The starting design is a 67-residue minibinder that drapes three helices and their flanking loops over a largely helical bacterial target, a restriction system protein containing an Mrr-like N-terminal domain.

Starting binder: QADYSDVFESADDLLRYFVRDGLGGFPPHVPSSEQYAKLDARMEAKIARAGNNDIEVLDEDDDDDLQ

Target: MMSYTRKYIEGKKYSQDDLIPVIVLILGVSGGRAHKKYVEEKVYDLFRNEFSKDLYHKKVANYNVPRWKHDIAWAKERAKQIHNYMKSAKESGRGTWELSSKGKEYFEQLLDELKKLKNDDRTIHSSRRSETVPLISDDRR

Predicted starting complex, target first:
Amino acid sequence: MMSYTRKYIEGKKYSQDDLIPVIVLILGVSGGRAHKKYVEEKVYDLFRNEFSKDLYHKKVANYNVPRWKHDIAWAKERAKQIHNYMKSAKESGRGTWELSSKGKEYFEQLLDELKKLKNDDRTIHSSRRSETVPLISDDRR
Amino acid sequence: QADYSDVFESADDLLRYFVRDGLGGFPPHVPSSEQYAKLDARMEAKIARAGNNDIEVLDEDDDDDLQ
Repeated sequence: MMSYTRKYIEGKKYSQDDLIPVIVLILGVSGGRAHKKYVEEKVYDLFRNEFSKDLYHKKVANYNVPRWKHDIAWAKERAKQIHNYMKSAKESGRGTWELSSKGKEYFEQLLDELKKLKNDDRTIHSSRRSETVPLISDDRR
Repeated sequence: QADYSDVFESADDLLRYFVRDGLGGFPPHVPSSEQYAKLDARMEAKIARAGNNDIEVLDEDDDDDLQ
């Protein structure tokens, strides 16, 4: 069965669910909570090259919103309802998205992994810079 | 307080780095297709009841305050 998350953002093969860690990171670096409009605008800006394309501006089914906004809303509801990463609307207040305790733990895990990845990149690039730049960029000519 | 300043210059630097180089490498656990289908159906029903198919209804208090 094809997953509901098989919708890919152009330019990189990732699912709609890949927006879940993006939302969690935005909230985490914002003190654990933010207004939904801020999060929506931040996600759009991060994916501007992809979300500006016509495919993401088509309205989805009967909804009066573009695809990019639909994809954010569905990722948020999955983060909240399935993964328990977000507080209820009662706790956070209407229009405010806020990480739960589990969401904060997930944020810290993501942050730790990103720090490791960044430090590995610095080490690899520093020691191999002169040899690895981009024979591949010539499309194997 | 997020403790990212020892590696990333700013929150934006961290976020752009994740989207560029981290995306897809740390996915959440994938639930069953039945769980996704039930949630999707519930969300679609909630939007349909709003009367103008406005997805903003997903961000309002549902019945949490009334329970």

Every structure and binding verdict here comes from computation, with no experiment behind it.

The binder's first helix lays Leu14, Leu15, Phe18 and Val19 on a hydrophobic surface around target Leu25, Leu46 and Leu114. A long loop leads to the second helix, which runs along target Trp74, Arg78 and Ile82, and the acidic third helix reaches target Lys36. This design is our first reference, the running best from which each candidate is made.

If Gly25→Arg and Glu56→Asp are tested, they should come out ahead of the reference. Arg25 gives the long loop a new side chain against target Leu117. The shorter Asp56 gives up target Lys69 but keeps its salt bridge to Lys36 and escapes the like charge of Glu40. Either could be helping, and both are carried forward.

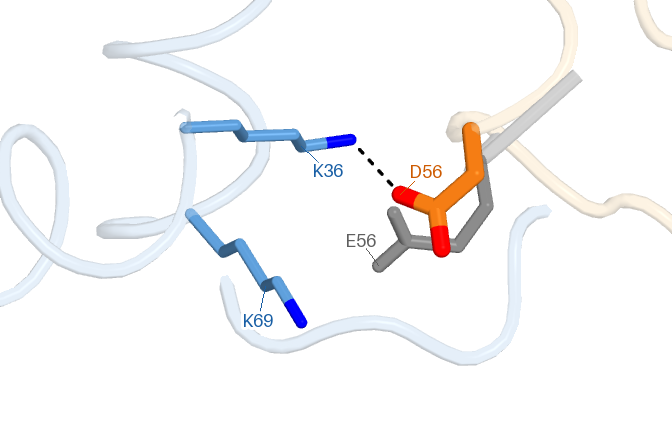
Glu56→Asp beside target Lys36 and Lys69, with the old side chain gray, the new one orange and target residues blue. Each close-up shows one of several predicted models, with close polar atoms joined by dashes; only those that persist from model to model count as bonds in the text.

The Val19→Met, Glu60→Asp variant is judged equivalent to the reference in predicted binding. Methionine covers target Leu46 and Phe47 as valine does, and either acid pairs with target Arg94. The reference stands.

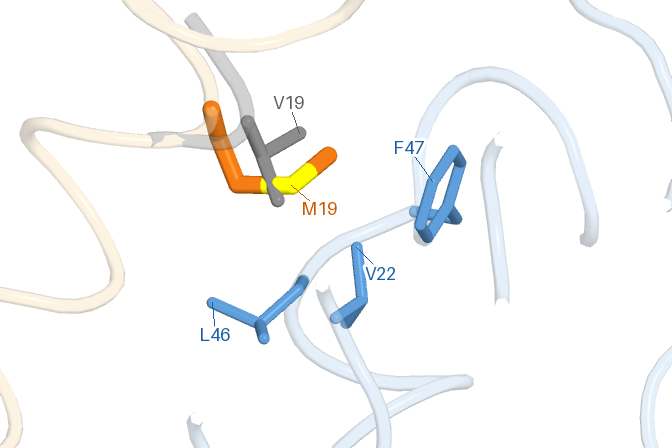
Val19→Met with target Val22, Leu46 and Phe47.

If Tyr17→Ser and Asp61→Gly are introduced, the predicted verdict is no change. Serine surrenders the ring's packing on target Leu114, Leu117 and Lys118 and its hydrogen bond to Asp121, while glycine drops the tail's salt bridge to target Lys80. The contacts don't explain why this is tolerated, and neither substitution is kept.

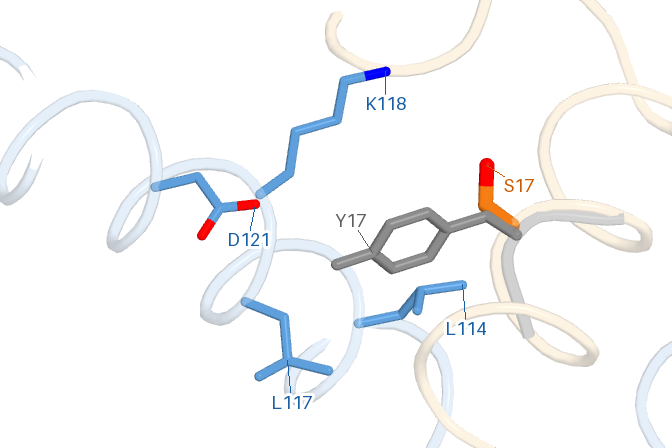
Tyr17→Ser with target Leu114, Leu117, Lys118 and Asp121.

Tested together, Phe8→Pro, Phe18→Tyr, Arg25→Lys and Pro28→Ala should fall behind the reference. Tyr18 keeps the same neighbours, but Pro8 loses target Leu114, Lys25 only grazes target Leu117, and Ala28 lets go of target Ile20 and Tyr85. The binder shifts, and thinner loop packing is a plausible cause of the decline.

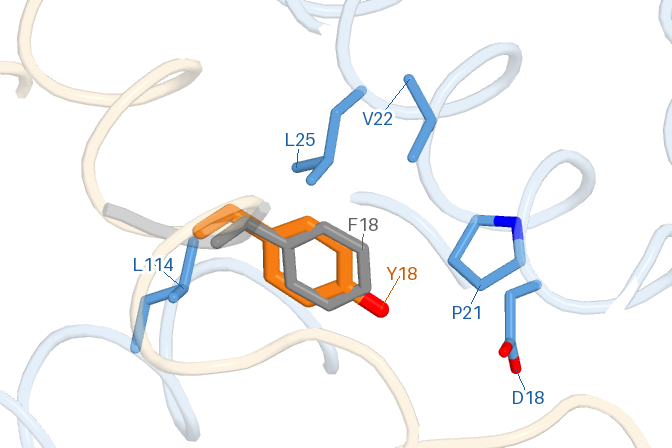
Phe18→Tyr with target Pro21, Val22, Leu25 and Leu114.

The candidate with Ala2→Ser, Gly24→Tyr, Glu44→Tyr and Asp59→Phe is computed to bind worse. Position 2 stays free and the tyrosines find new packing. In the third helix, Phe59 trades salt bridges to target Lys36 and Lys76 for packing around Ile72 and Trp97, and the pose moves. The lost charge pairing may outweigh the added surface.

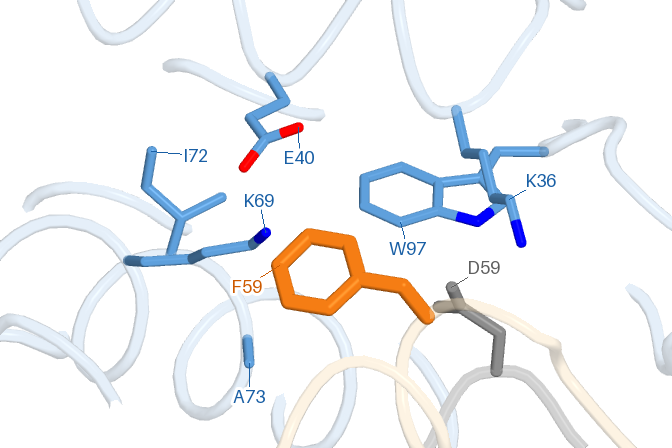
Asp59→Phe with target Lys36, Ile72 and Trp97, the old binder laid onto the new pose.

With Leu15→Tyr and Met43→Leu, the expected verdict is no change. Tyr15 retains the first helix's hydrophobic partners and extends to target Val29 and Lys42, though binder Ala11 loses Val29. Leu43 takes over methionine's place on target Trp74 and Glu77. Neither is adopted.

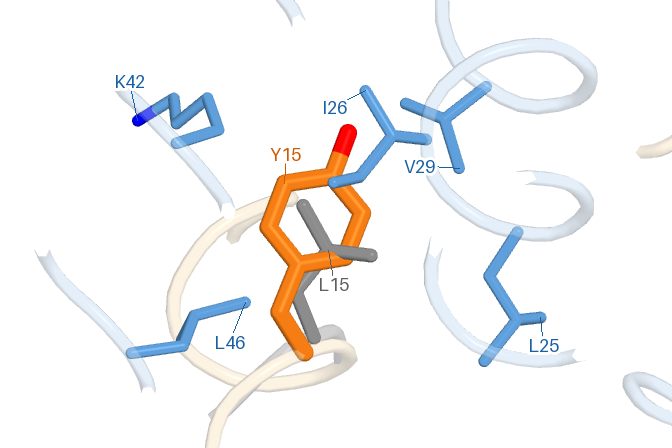
Leu15→Tyr with target Leu25, Ile26, Val29, Lys42 and Leu46.

If Glu9→Asp, Leu15→Ala, Arg25→Tyr and Asp61→Glu are tested, they should finish level with the reference. Position 9 stays off the interface, and Tyr25 still meets target Leu117. Ala15 holds only target Leu46, and Glu61 loses the bridge to target Lys80. The binder resettles, perhaps compensating through new contacts such as its Phe26 on target Leu114. The reference is unchanged.

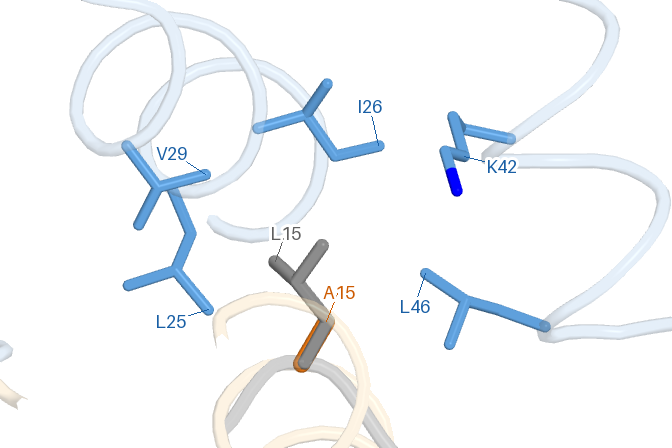
Leu15→Ala with target Leu25, Ile26 and Leu46.

The Ser5→Asp, Leu58→Phe variant is judged worse in predicted binding. Position 5 has no steady partner, and Phe58 lies on target Trp74 and Glu77 as leucine does. Its backbone hydrogen bond to target Lys76 disappears, but that also happens in level candidates, so the contacts offer no clear explanation.

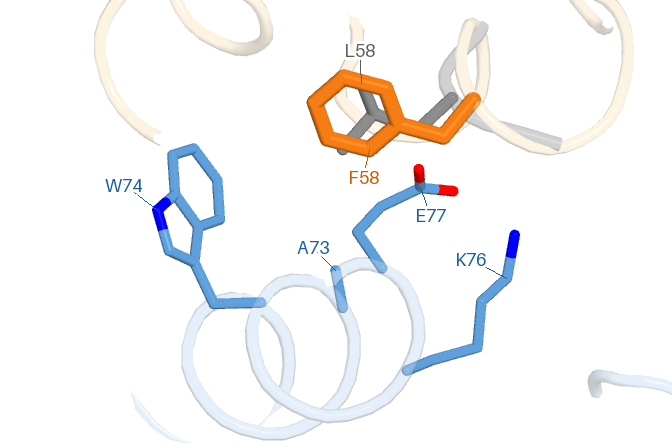
Leu58→Phe with target Trp74, Lys76 and Glu77.

Introducing Gln35→Met and Asp56→Glu is predicted to leave binding unchanged. Met35 settles from the second helix onto target Ile82, while Glu56 brings its charge back near target Glu40. A gain and a penalty may be cancelling, and the pair is set aside.

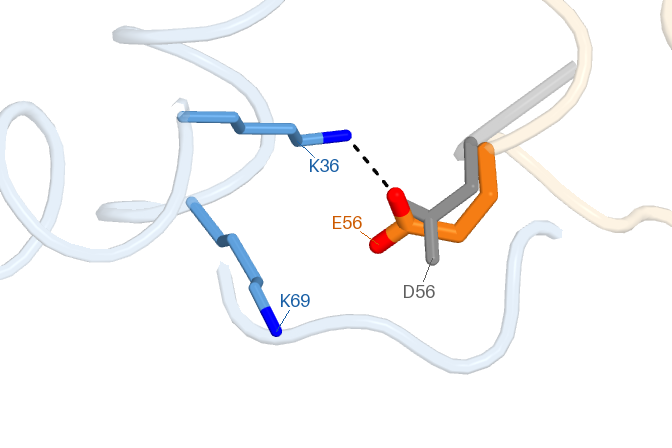
Asp56→Glu with target Lys36 and Lys69.

If Gly22→His, Phe26→Leu, Pro27→Ala and Val57→Ala are tested, they should come out ahead. His22 rests on target Leu114 and Leu117, which glycine scarcely reaches. Leu26 exchanges target Leu117 for Gln109, and binder Arg25 gains a salt bridge to target Glu113. The alanines make little or no contact, so a better-fitting loop seems likely, though no substitution is isolated. All four enter the reference.

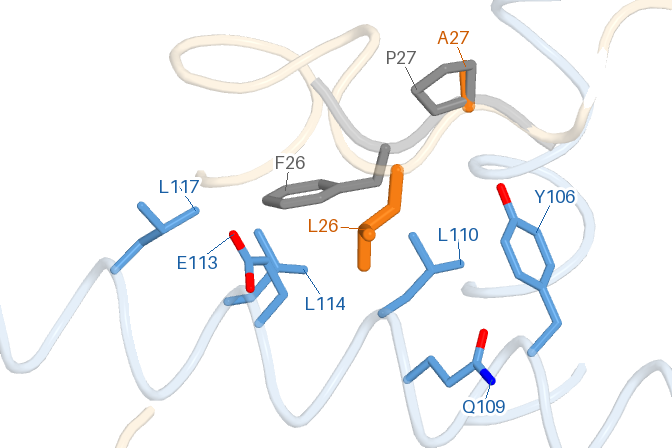
Phe26→Leu and Pro27→Ala with target Tyr106, Gln109, Leu110 and Glu113.

The Glu44→Tyr, Asn53→Tyr variant is modelled as binding on a par with this new reference. Tyr44 leans on target Tyr63 and Trp74, but Tyr53 forfeits asparagine's hydrogen bond to the backbone of target Asn62. It looks like an even trade and goes no further.

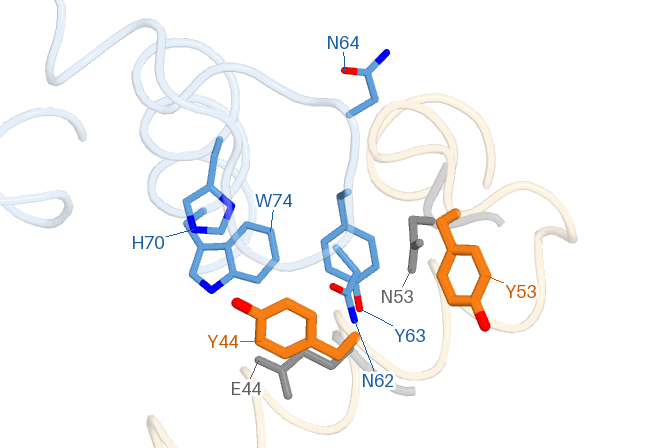
Glu44→Tyr and Asn53→Tyr with target Asn62, Tyr63 and Trp74.

If Phe8→Tyr, Leu23→Tyr, Leu26→Met and Leu39→Phe are introduced, the predicted verdict is impairment. Tyr8 adds a hydrogen bond to the target backbone, Tyr23 spreads over the target's N-terminal region, and Phe39 reaches target Glu77. Met26 meets target Leu114 as binder His22 leaves it, and binder Arg25 loses its salt bridge. The added bulk may be unsettling the loop.

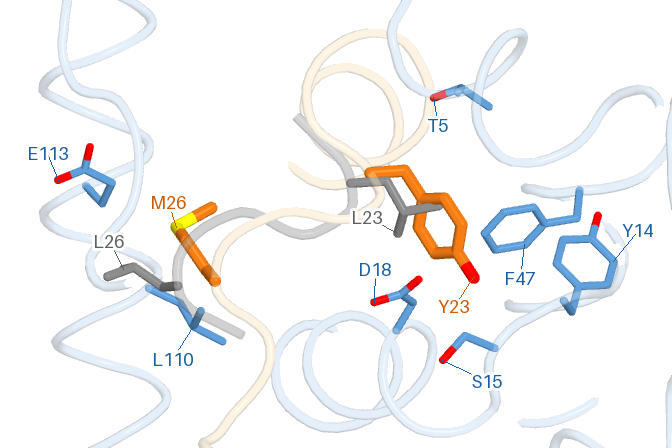
Leu23→Tyr and Leu26→Met with target Thr5, Asp18, Phe47, Leu110 and Glu113.

A candidate carrying His22→Met, Leu26→His, Ile47→Gln and Asp56→Leu should land far behind the reference. The two loop positions keep most of their partners, but Gln47 loses target Trp74, and Leu56 cannot form a salt bridge with target Lys36. Binder Phe8, Leu14 and Tyr17 also shed contacts, so the damage may be spread across the interface.

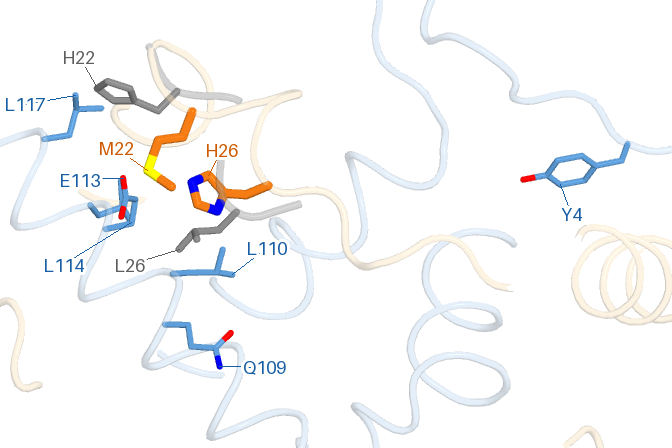
Leu26→His and His22→Met with target Leu110, Glu113, Leu114 and Leu117.

The His29→Pro, Asp65→Glu variant is judged equivalent in computed binding. Position 29 remains marginal. Glu65 moves clear of target Glu77 and swaps a hydrogen bond to Gln81 for a salt bridge to Lys80, apparently with little net benefit. The reference stays.

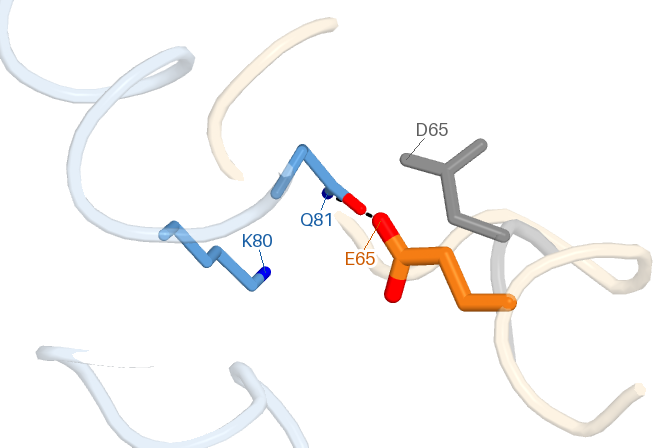
Asp65→Glu with target Lys80 and Gln81.

With Leu23→Arg and Asp63→Pro, no change in binding is expected. Arginine preserves leucine's packing on target Asp18 and Phe47, presumably through its aliphatic stem, and pairs with target Glu50 while losing Tyr8. Position 63 has no stable contact either way. Neither is retained.

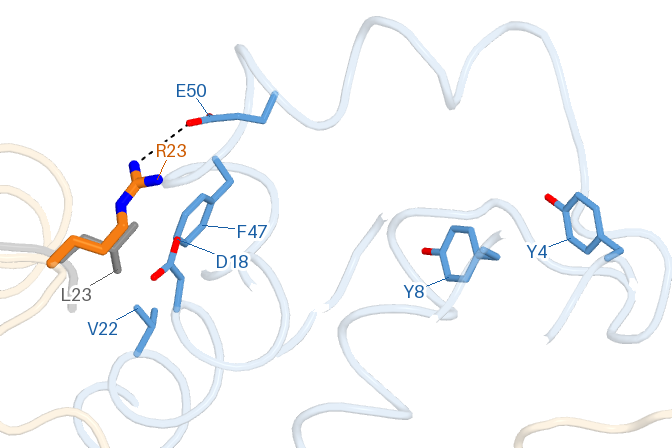
Leu23→Arg with target Tyr8, Asp18, Phe47 and Glu50.

If Gln35→Leu and Glu44→Asp are tested, they should finish ahead of the reference. Leu35 makes a hydrophobic contact with target Ile82, and Asp44 hydrogen-bonds to target Tyr63, which glutamate only brushes. These additions along the second helix seem to outweigh the lost bridge between binder Asp40 and target Arg78. Both are carried forward.

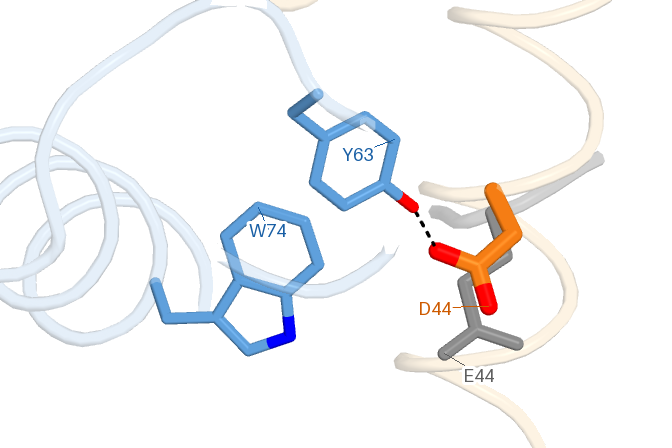
Glu44→Asp with target Tyr63 and Trp74.

The variant with Asp6→Leu, Asp21→Ala, Met43→Lys and Leu58→Asn is predicted to bind far worse. Position 21 has no steady partner, but Leu6 abandons the salt bridge to target Lys115. Lys43 loses target Glu77, Asn58 leaves both that residue and Trp74, and the binder shifts. Polar side chains probably suit this patch poorly, though the lost bridge may share the blame.

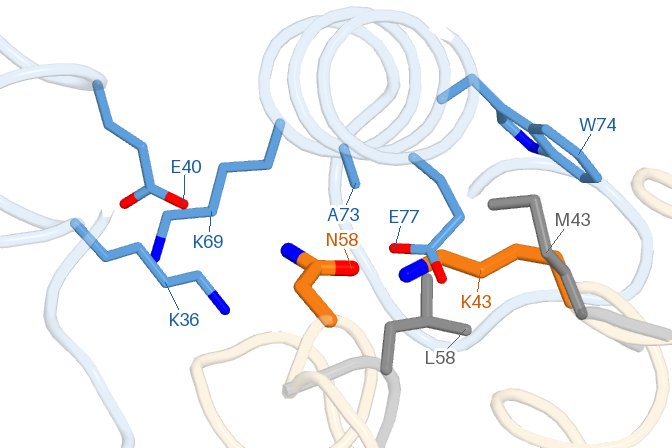
Met43→Lys and Leu58→Asn with target Lys36, Trp74 and Glu77.

The best design overall combines Gly22→His, Gly25→Arg, Phe26→Leu, Pro27→Ala, Gln35→Leu, Glu44→Asp, Glu56→Asp and Val57→Ala. Its predicted binding is far better than the start's, and its interface is modelled with confidence.

Final binder: QADYSDVFESADDLLRYFVRDHLGRLAPHVPSSELYAKLDARMDAKIARAGNNDIDALDEDDDDDLQ

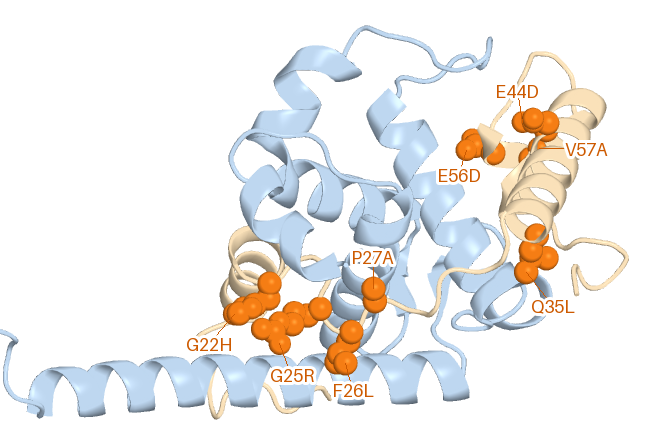
The final complex, with the target pale blue, the binder pale orange and side chains that differ from the start as orange spheres.

For this target, the predictions favor a hydrophobic face at binder positions 8, 14, 15, 18 and 19, with some latitude in size at 15 and 19. In the long loop they favor side chains at 22 and 25 that reach target Leu117, with binder Arg25 also pairing with target Glu113, alongside leucine at 26 and proline at 28. Further along, they prefer aliphatic residues at 35 and 39 against target Ile82, nonpolar ones at 43, 47 and 58 around target Trp74, and a short hydrogen-bonding side chain at 44. Acids at 6, 56 and 59 complement target Lys115 and Lys36.

The changes to avoid are replacing those acids with hydrophobic residues, making the packing around target Trp74 polar, stripping back positions 8 and 28, and adding aromatic bulk merely for more contact, as at 23, 39 or 58. Since every candidate combines substitutions, these predicted preferences are firmer for groups of positions than for any single one.